The target was the co-chaperone protein HscB homolog from Pseudomonadota.

Target sequence: MDHFARLGVPAALDLEPAVLDKAYFALQRRWHPDRFVGKPAEERARASTEAAALNDAYRTLKDPLARAVYLAGLKGVELPGDGKTIDDPELLMEAMESREALHDATTIEAIDSLADQARQQSQQALTALGSLFLRDDKPAIRKALLRLRYLDKFAEEAQGRRANLVKKVGIANG

Starting nanobody, numbered sequentially along its chain: EVQLVESGGGVVQPGGSLRLSCVASRILTDDDMMAWYRQTPGNQRDWLATITGPTETFYADSVKGRFTVSRDNAKNTVYLQMNSLRPEDTALYYCRDMLDNYWGQGTLVTVSS

This is the structural model for those sequences.
């Protein structure tokens, strides 16, 4: 049973957050550990399994990128595992150039500019996914999702580098 | 332990209507979350409709506008009104208690000329 079916919500890229949250919190409240105090060990173990499955579904569907990757997977679009080398030469070059630019950035303003560009590119790719899914353009969906994945990693790296630079600038007499 | 009993399935021509019933062995209230699913051979169960709260309903795109889920708490019953039935609606239909995660045994709906 897929995550959408488990939560009883529409399998849609544009799933409303309020619909998802309401379904999840109703179901999660039912499986709260307090409701299983005094129950047999087997019943408590099953409840833990059900709660974990609900949590996994919610974590996946709550995040727009994770939802899109999951929905694409249901349609037969497979991405390489997280942490694996990008297998699209154009995207690999884009990712390497972006990392190089970040490595060469020496000011907070430069890092923030690169992060803003990445956020804009991510938003554009997310917005474009709707039409790609409607057309069932699987290669284009896969490429867009791979781009979104590397942009997400880039944003994390930029935030870390920004924090380190702030620490260097902030060390004065201390 | 909850038992759910679906009924009202049968054979109907394309364009026809059926009403499925799901009787629960416990008291249903507006706080309950109940749903309908269907399954064709060799496939997983597909979600169709959810009813929660007093009047909140959600539908899969494939049935929106044709199917209506409703609840009569006095009878501990959930209904699925199915209109404008199509051959692709042929399936085993299940009621689910979402909060307690119990399933009924299903009722068969066949849409054929």
């Amino acid at each position: 049973m897929d995550h959408f079916a488990r939560l009883g919500v529409p399998a849609a890229l544009d799933l409303e957050p309020a619909v998802l949250d309401k379904a999840y919190f109703a179901l999660q409240r039912r499986w709260h550990p307090d409701r299983f105090v005094g129950k047999p060990a087997e019943e408590r173990a099953r409840a833990s399994t059900e709660a974990a499955a609900l949590n996994d579904a919610y974590r996946t569907l709550k995040d727009p990128l994770a939802r899109a990757v999951y929905l694409a997977g249901l349609k037969g679009v497979e991405l390489p595992g997280d942490g694996k080398t990008i297998d699209d030469p154009e995207l690999l070059m884009e990712a390497m150039e972006s990392r190089e630019a970040l490595h060469d950035a020496t000011t907070i303003e430069a890092i923030d500019s690169l992060a803003d560009q990445a956020r804009q590119q991510s938003q554009q790719a997310l917005t474009a996914l709707g039409s790609l899914f409607l057309r069932d353009d699987k290669p284009a969906i896969r490429k867009a999702l791979l781009r979104l994945r590397y942009l997400d990693k880039f944003a994390e790296e930029a935030q870390g580098r920004r924090a380190n630079l702030v620490k260097k600038v902030g060390i004065a007499n201390g | 332990e909850v038992q759910l009993v679906e009924s009202g399935g049968g054979v109907v021509q394309p364009g026809g209507s059926l009403r499925l019933s799901c009787v629960a062995s416990r008291i249903l209230t507006d706080d309950d979350m109940m749903a309908w699913y269907r399954q064709t051979p060799g496939n997983q169960r597909d979600w169709l409709a959810t009813i929660t709260g007093p009047t909140e309903t959600f539908y899969a795109d494939s049935v929106k506008g044709r199917f209506t889920v409703s609840r009569d708490n006095a009878k501990n019953t959930v209904y699925l009104q199915m209109n404008s039935l199509r051959p692709e609606d042929t399936a085993l239909y299940y009621c689910r208690d979402m909060l307690d995660n119990y399933w009924g045994q299903g009722t068969l709906v066949t849409v054929s000329s």

Nothing was tested in the laboratory, so every structure and every effect on binding described here is a prediction.

The first design carried R96F in the binder's CDR3, where Arg96 had made a hydrogen bond to the backbone of target Arg6. It ranked lower than the starting nanobody and could not be placed reliably on the target. A phenyl ring has neither charge nor a hydrogen-bond donor, which may have made it a poor partner for exposed backbone.

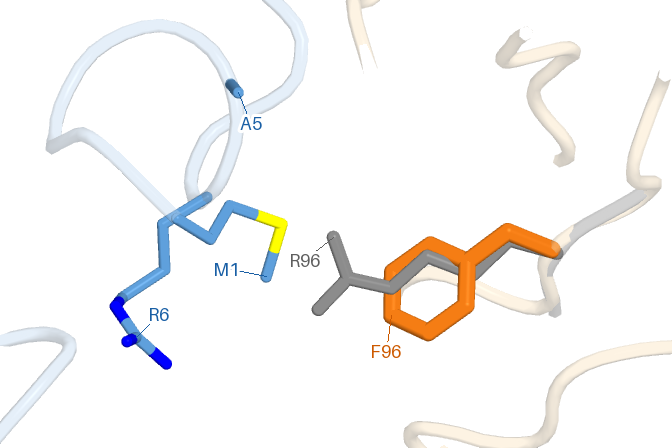
R96F laid onto the earlier pose near target Met1, Ala5 and Arg6, with the old side chain gray, the new one orange and target residues blue. These views use one predicted model apiece and draw its polar contacts as dashes; the description keeps to bonds found in a majority of the models.

The next design combined T52F, F58R and M98V. Binder Thr52 had no consistent partner, Phe58 rested on target Val19, and Met98 lay against target Leu7 and Leu27. The combination scored below the start. Its position was uncertain, and although it altered two hydrophobic contacts, no single mutation could be blamed.

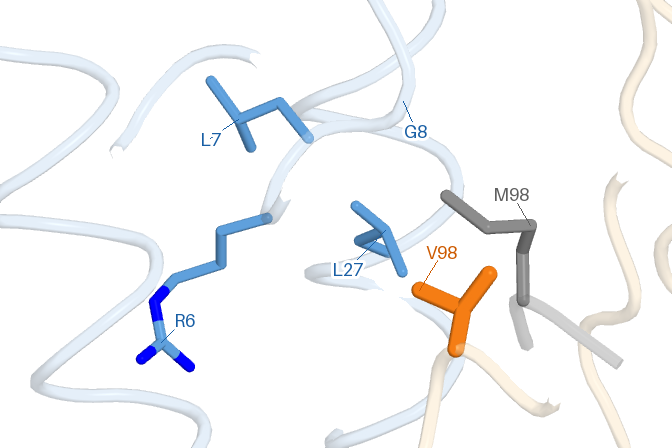
M98V with target Arg6, Leu7, Gly8 and Leu27.

R96Y replaced the arginine bonded to the backbone of target Arg6 with a ring bearing a hydroxyl. This mutation was expected to hurt binding relative to the start. No dependable complex emerged, suggesting that a donor group alone could not stand in for arginine.

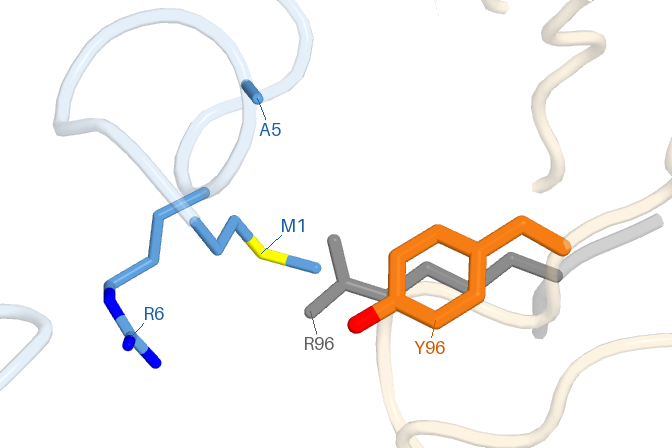
R96Y with target Met1, Ala5 and Arg6.

R96V put a short, branched side chain at the same backbone contact. The design ranked lower than the start, with its placement unresolved. Valine probably lacked both the reach and the polarity for this site.

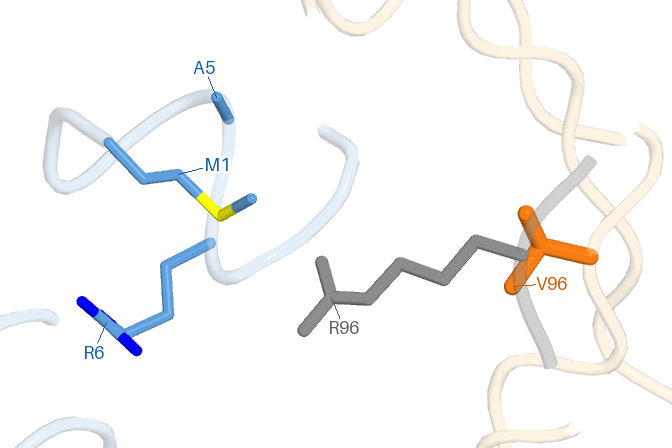
R96V beside target Met1, Ala5 and Arg6.

R96N exchanged that hydrogen-bonding arginine for a small, neutral amide. It scored below the start, which remained the best design so far. There was no trustworthy pose to inspect, but since asparagine can donate hydrogen bonds, arginine's length or charge seemed to matter too.

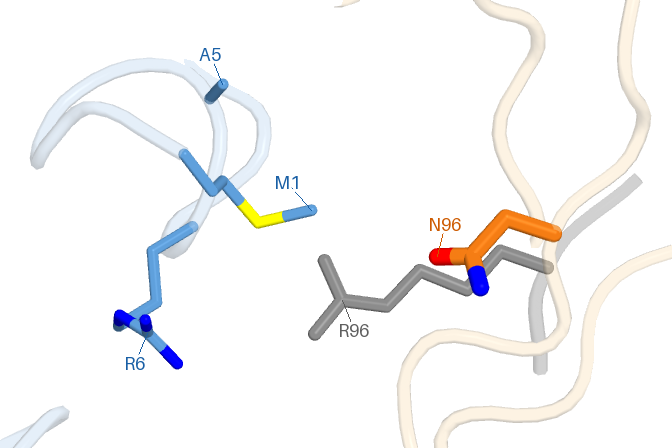
R96N near target Met1, Ala5 and Arg6.

T52F, T55D and E56D changed the binder's CDR2 together. Neither threonine had a regular contact, while Glu56 lay along target Lys22 and formed a salt bridge with it. The design scored above the start, and all three mutations were carried forward. Phe52 now leaned on Lys22, Asp56 kept the salt bridge, and Asp55 found no lasting partner. A ring against the lysine's hydrocarbon stem plausibly complemented an acid at its tip, though the credit could not be divided.

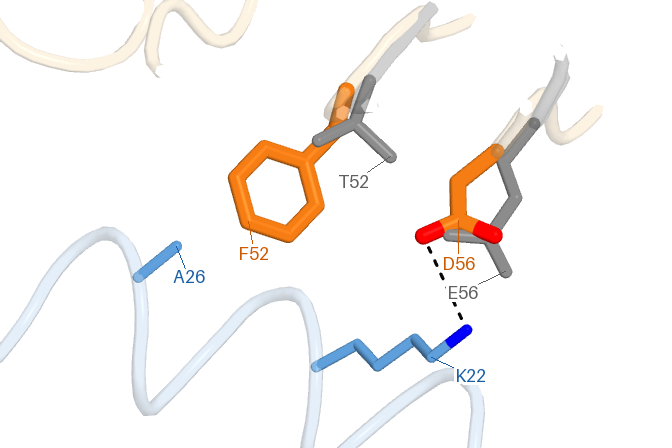
E56D and T52F with target Lys22 and Ala26.

F58L replaced the binder ring that rested on target Val19. It ranked higher and became the best design so far. Leu58 still contacted Val19, so an aliphatic side chain appeared to suit this hydrophobic spot, but the contacts did not explain the gain.

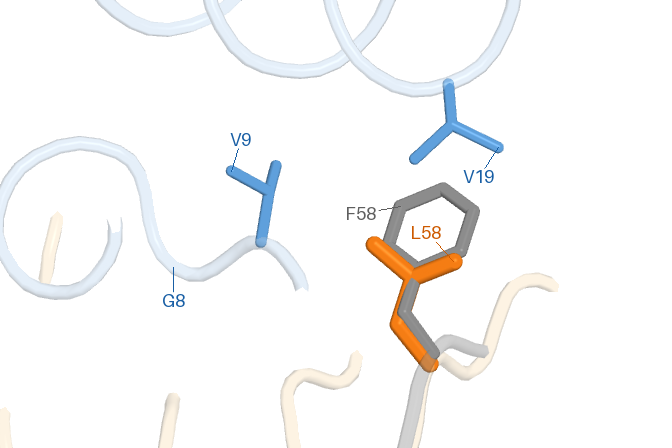
F58L with target Gly8, Val9 and Val19.

L58F, Y59E and M98V were then applied together. Binder Leu58 had contacted target Val19, Tyr59 had grazed target Pro10, and Met98 had covered target Leu7 and Leu27. The result scored far below the best design so far and had no well-defined position. Reduced hydrophobic contact or the added charge could have contributed.

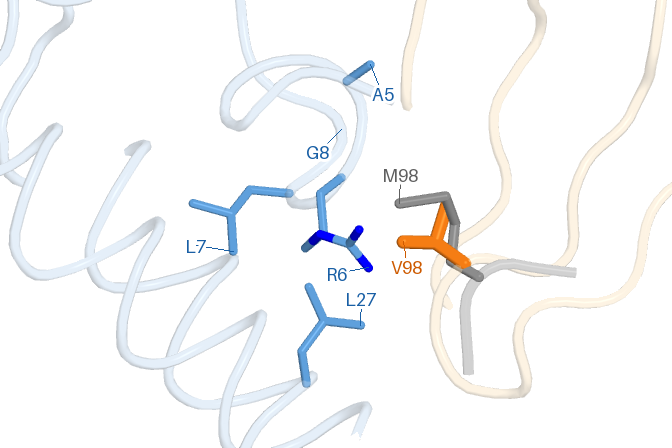
M98V among target Ala5, Arg6, Leu7, Gly8 and Leu27.

M98V alone shortened the binder side chain lying on target Leu7 and Leu27. It was expected to hurt binding greatly. The complex could not be modelled with confidence, and in this sequence context methionine's reach may have been needed to seat the loop.

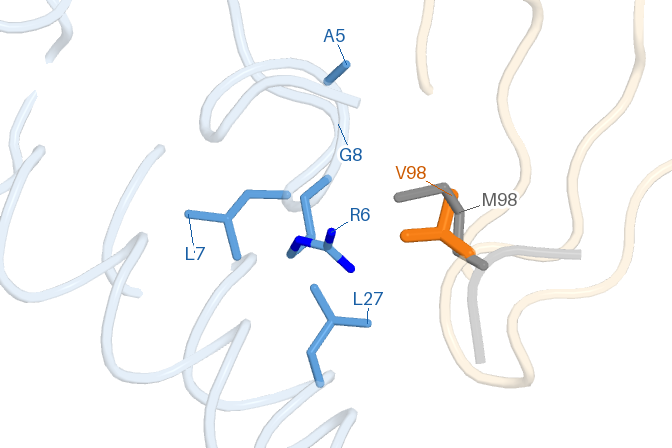
M98V with target Ala5, Arg6, Leu7, Gly8 and Leu27.

D56E lengthened the binder acid paired with target Lys22. It ranked about level with the best design so far, and Asp56 was retained. Glu56 kept the salt bridge and also lay against the lysine, suggesting that charge mattered more than length.

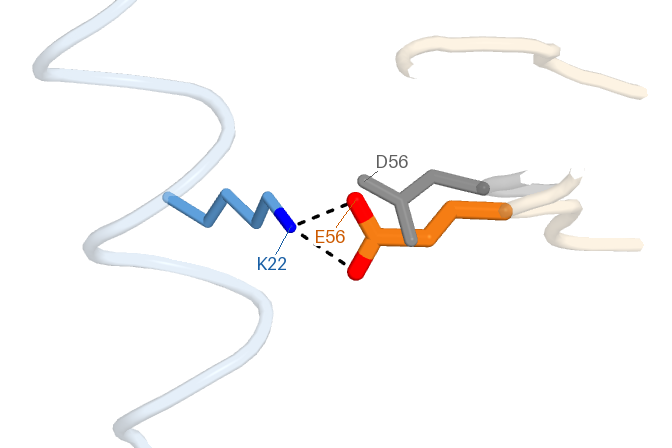
D56E beside target Lys22.

T50I removed the hydroxyl of binder Thr50, which had been hydrogen-bonded to the backbone of target Gly8. The design ranked far lower, and its docking was uncertain. Isoleucine's side chain cannot make that bond, on which this particular version of the binder may have depended.

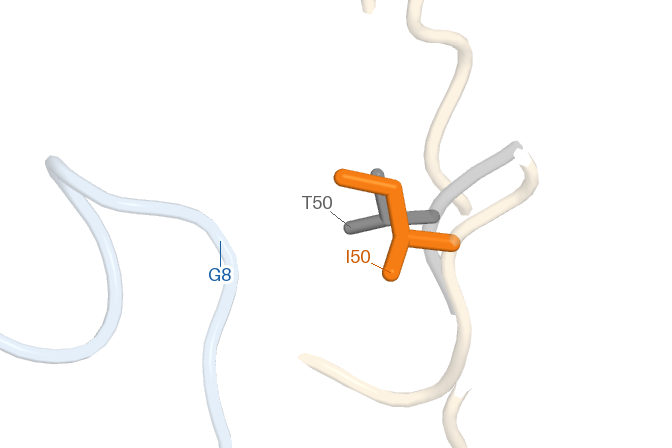
T50I beside target Gly8.

Another design combined L58I, R96F and D100E. In the best design so far, binder Leu58 touched target Val19, while Arg96 lay against target Met1 and bonded to the backbone of target Ala5. Binder Asp100 made a salt bridge with target Arg30 and a backbone hydrogen bond with target Arg46. The variant scored far below that design, without a credible pose. R96F had been unfavorable alone and was a likely contributor, but the other mutations were not isolated.

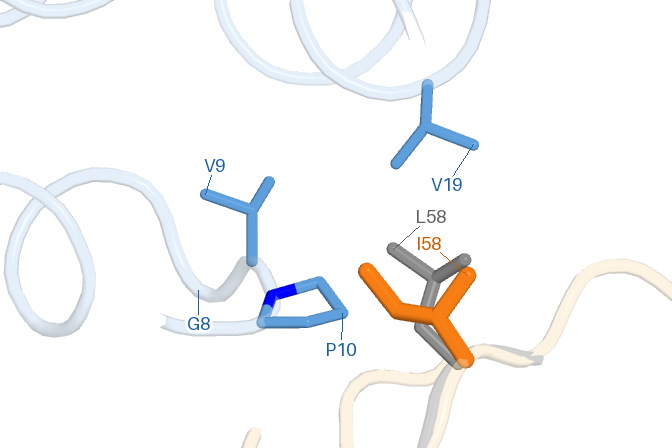
L58I laid onto the earlier pose, with target Gly8, Val9, Pro10 and Val19.

R96H changed only the binder arginine contacting target Met1 and Ala5. It was expected to hurt binding severely, and the nanobody's position was left in doubt. Histidine is shorter and mostly neutral, so the result fitted a preference for a long, positively charged side chain.

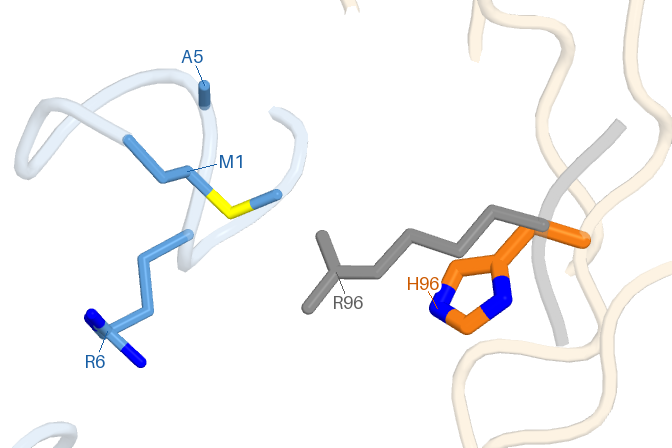
R96H with target Met1, Ala5 and Arg6.

T50I, L58F and M98V were next made together. They altered the binder residues that bonded to the backbone of target Gly8, rested on target Val19, and covered target Leu7 and Leu27, respectively. This design scored far above the best design so far and took its place.

Phe58 now spread across target Glu16, Ala18, Val19 and Lys22. Ile50 only brushed Gly8, and Val98 lightly touched Leu7, Gly8 and Leu27. In the binder framework, Tyr37 lost its hydrogen bond to target Ala5, and Trp47 no longer pressed against target Ala5 and Gly8. T50I and M98V had each been strongly unfavorable alone, and L58F undid an earlier gain, so the effects were not additive. Together they may have let the nanobody settle differently, although the contacts did not fully explain so large a gain.

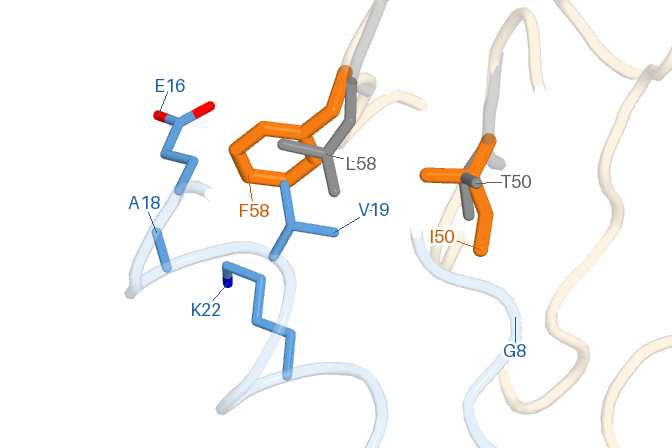
L58F and T50I, with the old binder laid onto the new pose near target Gly8, Glu16, Ala18, Val19 and Lys22.

I50V, R96Y and D100N were introduced on that background. Binder Ile50 had skimmed target Gly8, Arg96 had bonded to the backbone of target Ala5, and Asp100 had paired with target Arg30. The design ranked far lower. Val50 still skimmed Gly8 and Tyr96 kept the backbone bond, but Asn100 had no stable partner. Binder Met33 and Val98 gained contact with target Gly8, and Val98 with target Leu27, while binder Phe58 lost target Glu16 and Ala18 and binder Leu99 lost target Ala26. The missing salt bridge was a plausible cause, though it could not be separated from the loss of Arg96 or the change at position 50.

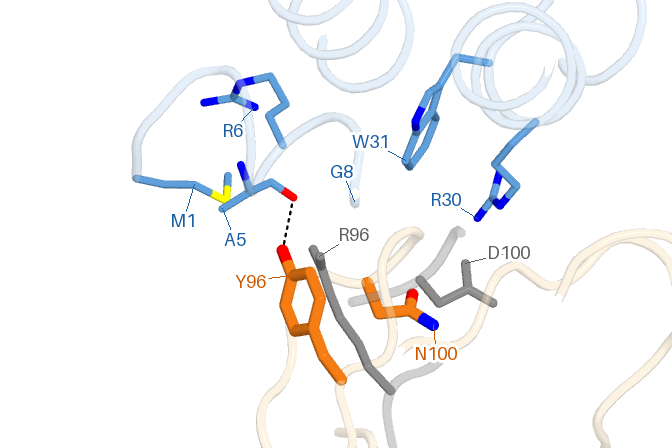
R96Y and D100N with target Met1, Ala5, Arg6, Gly8, Arg30 and Trp31.

I50T, F58D and V98L formed another design. Binder Ile50 had sat lightly by target Gly8, Val98 had grazed target Leu7, Gly8 and Leu27, and Phe58 had spanned target Glu16, Ala18, Val19 and Lys22. It scored far below the best design so far and yielded no reliable arrangement. Replacing a broad ring contact with an acid near Glu16 was probably costly, but the other mutations may have shared responsibility.

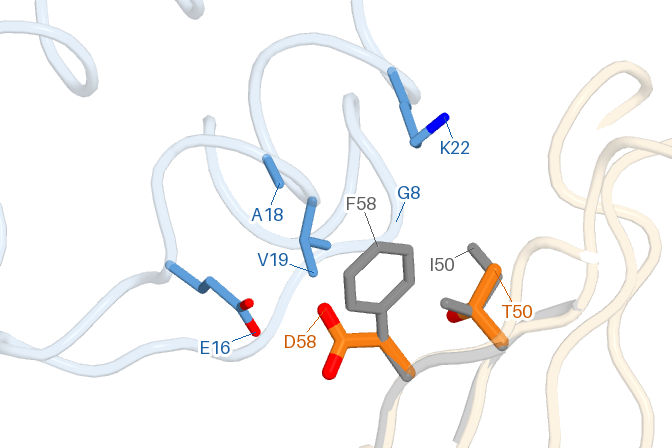
F58D and I50T laid onto the earlier pose, with target Gly8, Glu16, Ala18, Val19 and Lys22.

The best design overall carried T50I, T52F, T55D, E56D and M98V, with position 58 back at its original phenylalanine. It ranked far higher than the start, and its interface was predicted with confidence.

Final sequence: EVQLVESGGGVVQPGGSLRLSCVASRILTDDDMMAWYRQTPGNQRDWLAIIFGPDDTFYADSVKGRFTVSRDNAKNTVYLQMNSLRPEDTALYYCRDVLDNYWGQGTLVTVSS

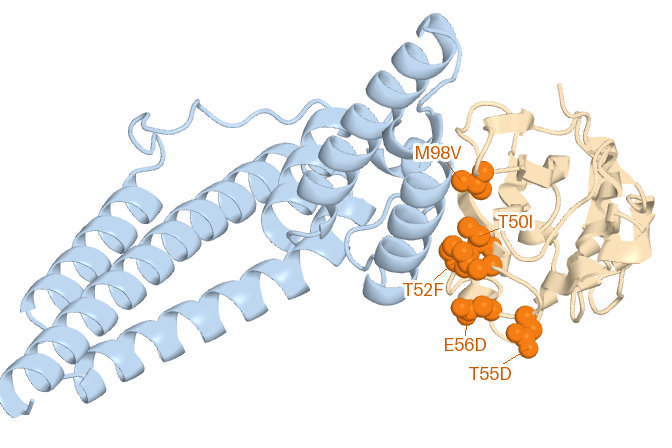
The whole final complex, with the target pale blue, the binder pale orange and side chains that differ from the start as orange spheres.

The predictions favored a binder that laid hydrophobic side chains along the target helix running through Ala18 to Trp31. Binder Phe58 covered the region around target Val19, Phe52 met target Lys22 and Ala23, and Met33 and Leu99 shared target Ala26 and Leu27. Acids paired with the helix's basic residues: Asp100 with target Arg30, and position 56, where aspartate and glutamate fared alike, with target Lys22. Nearer the target's N-terminus, binder Arg96 and Trp47 bonded to the backbone of Ala5 and Gly8, respectively, and Trp47 also covered target Val9 and Pro10.

The predictions disfavored every replacement tried for binder Arg96. Designs that put a charge at position 58 or altered Asp100 also ranked lower, though those mutations always came with others. Ile50, Phe58 and Val98 were favored as a set, and introducing Ile50 or Val98 without the rest of that set was expected to hurt binding.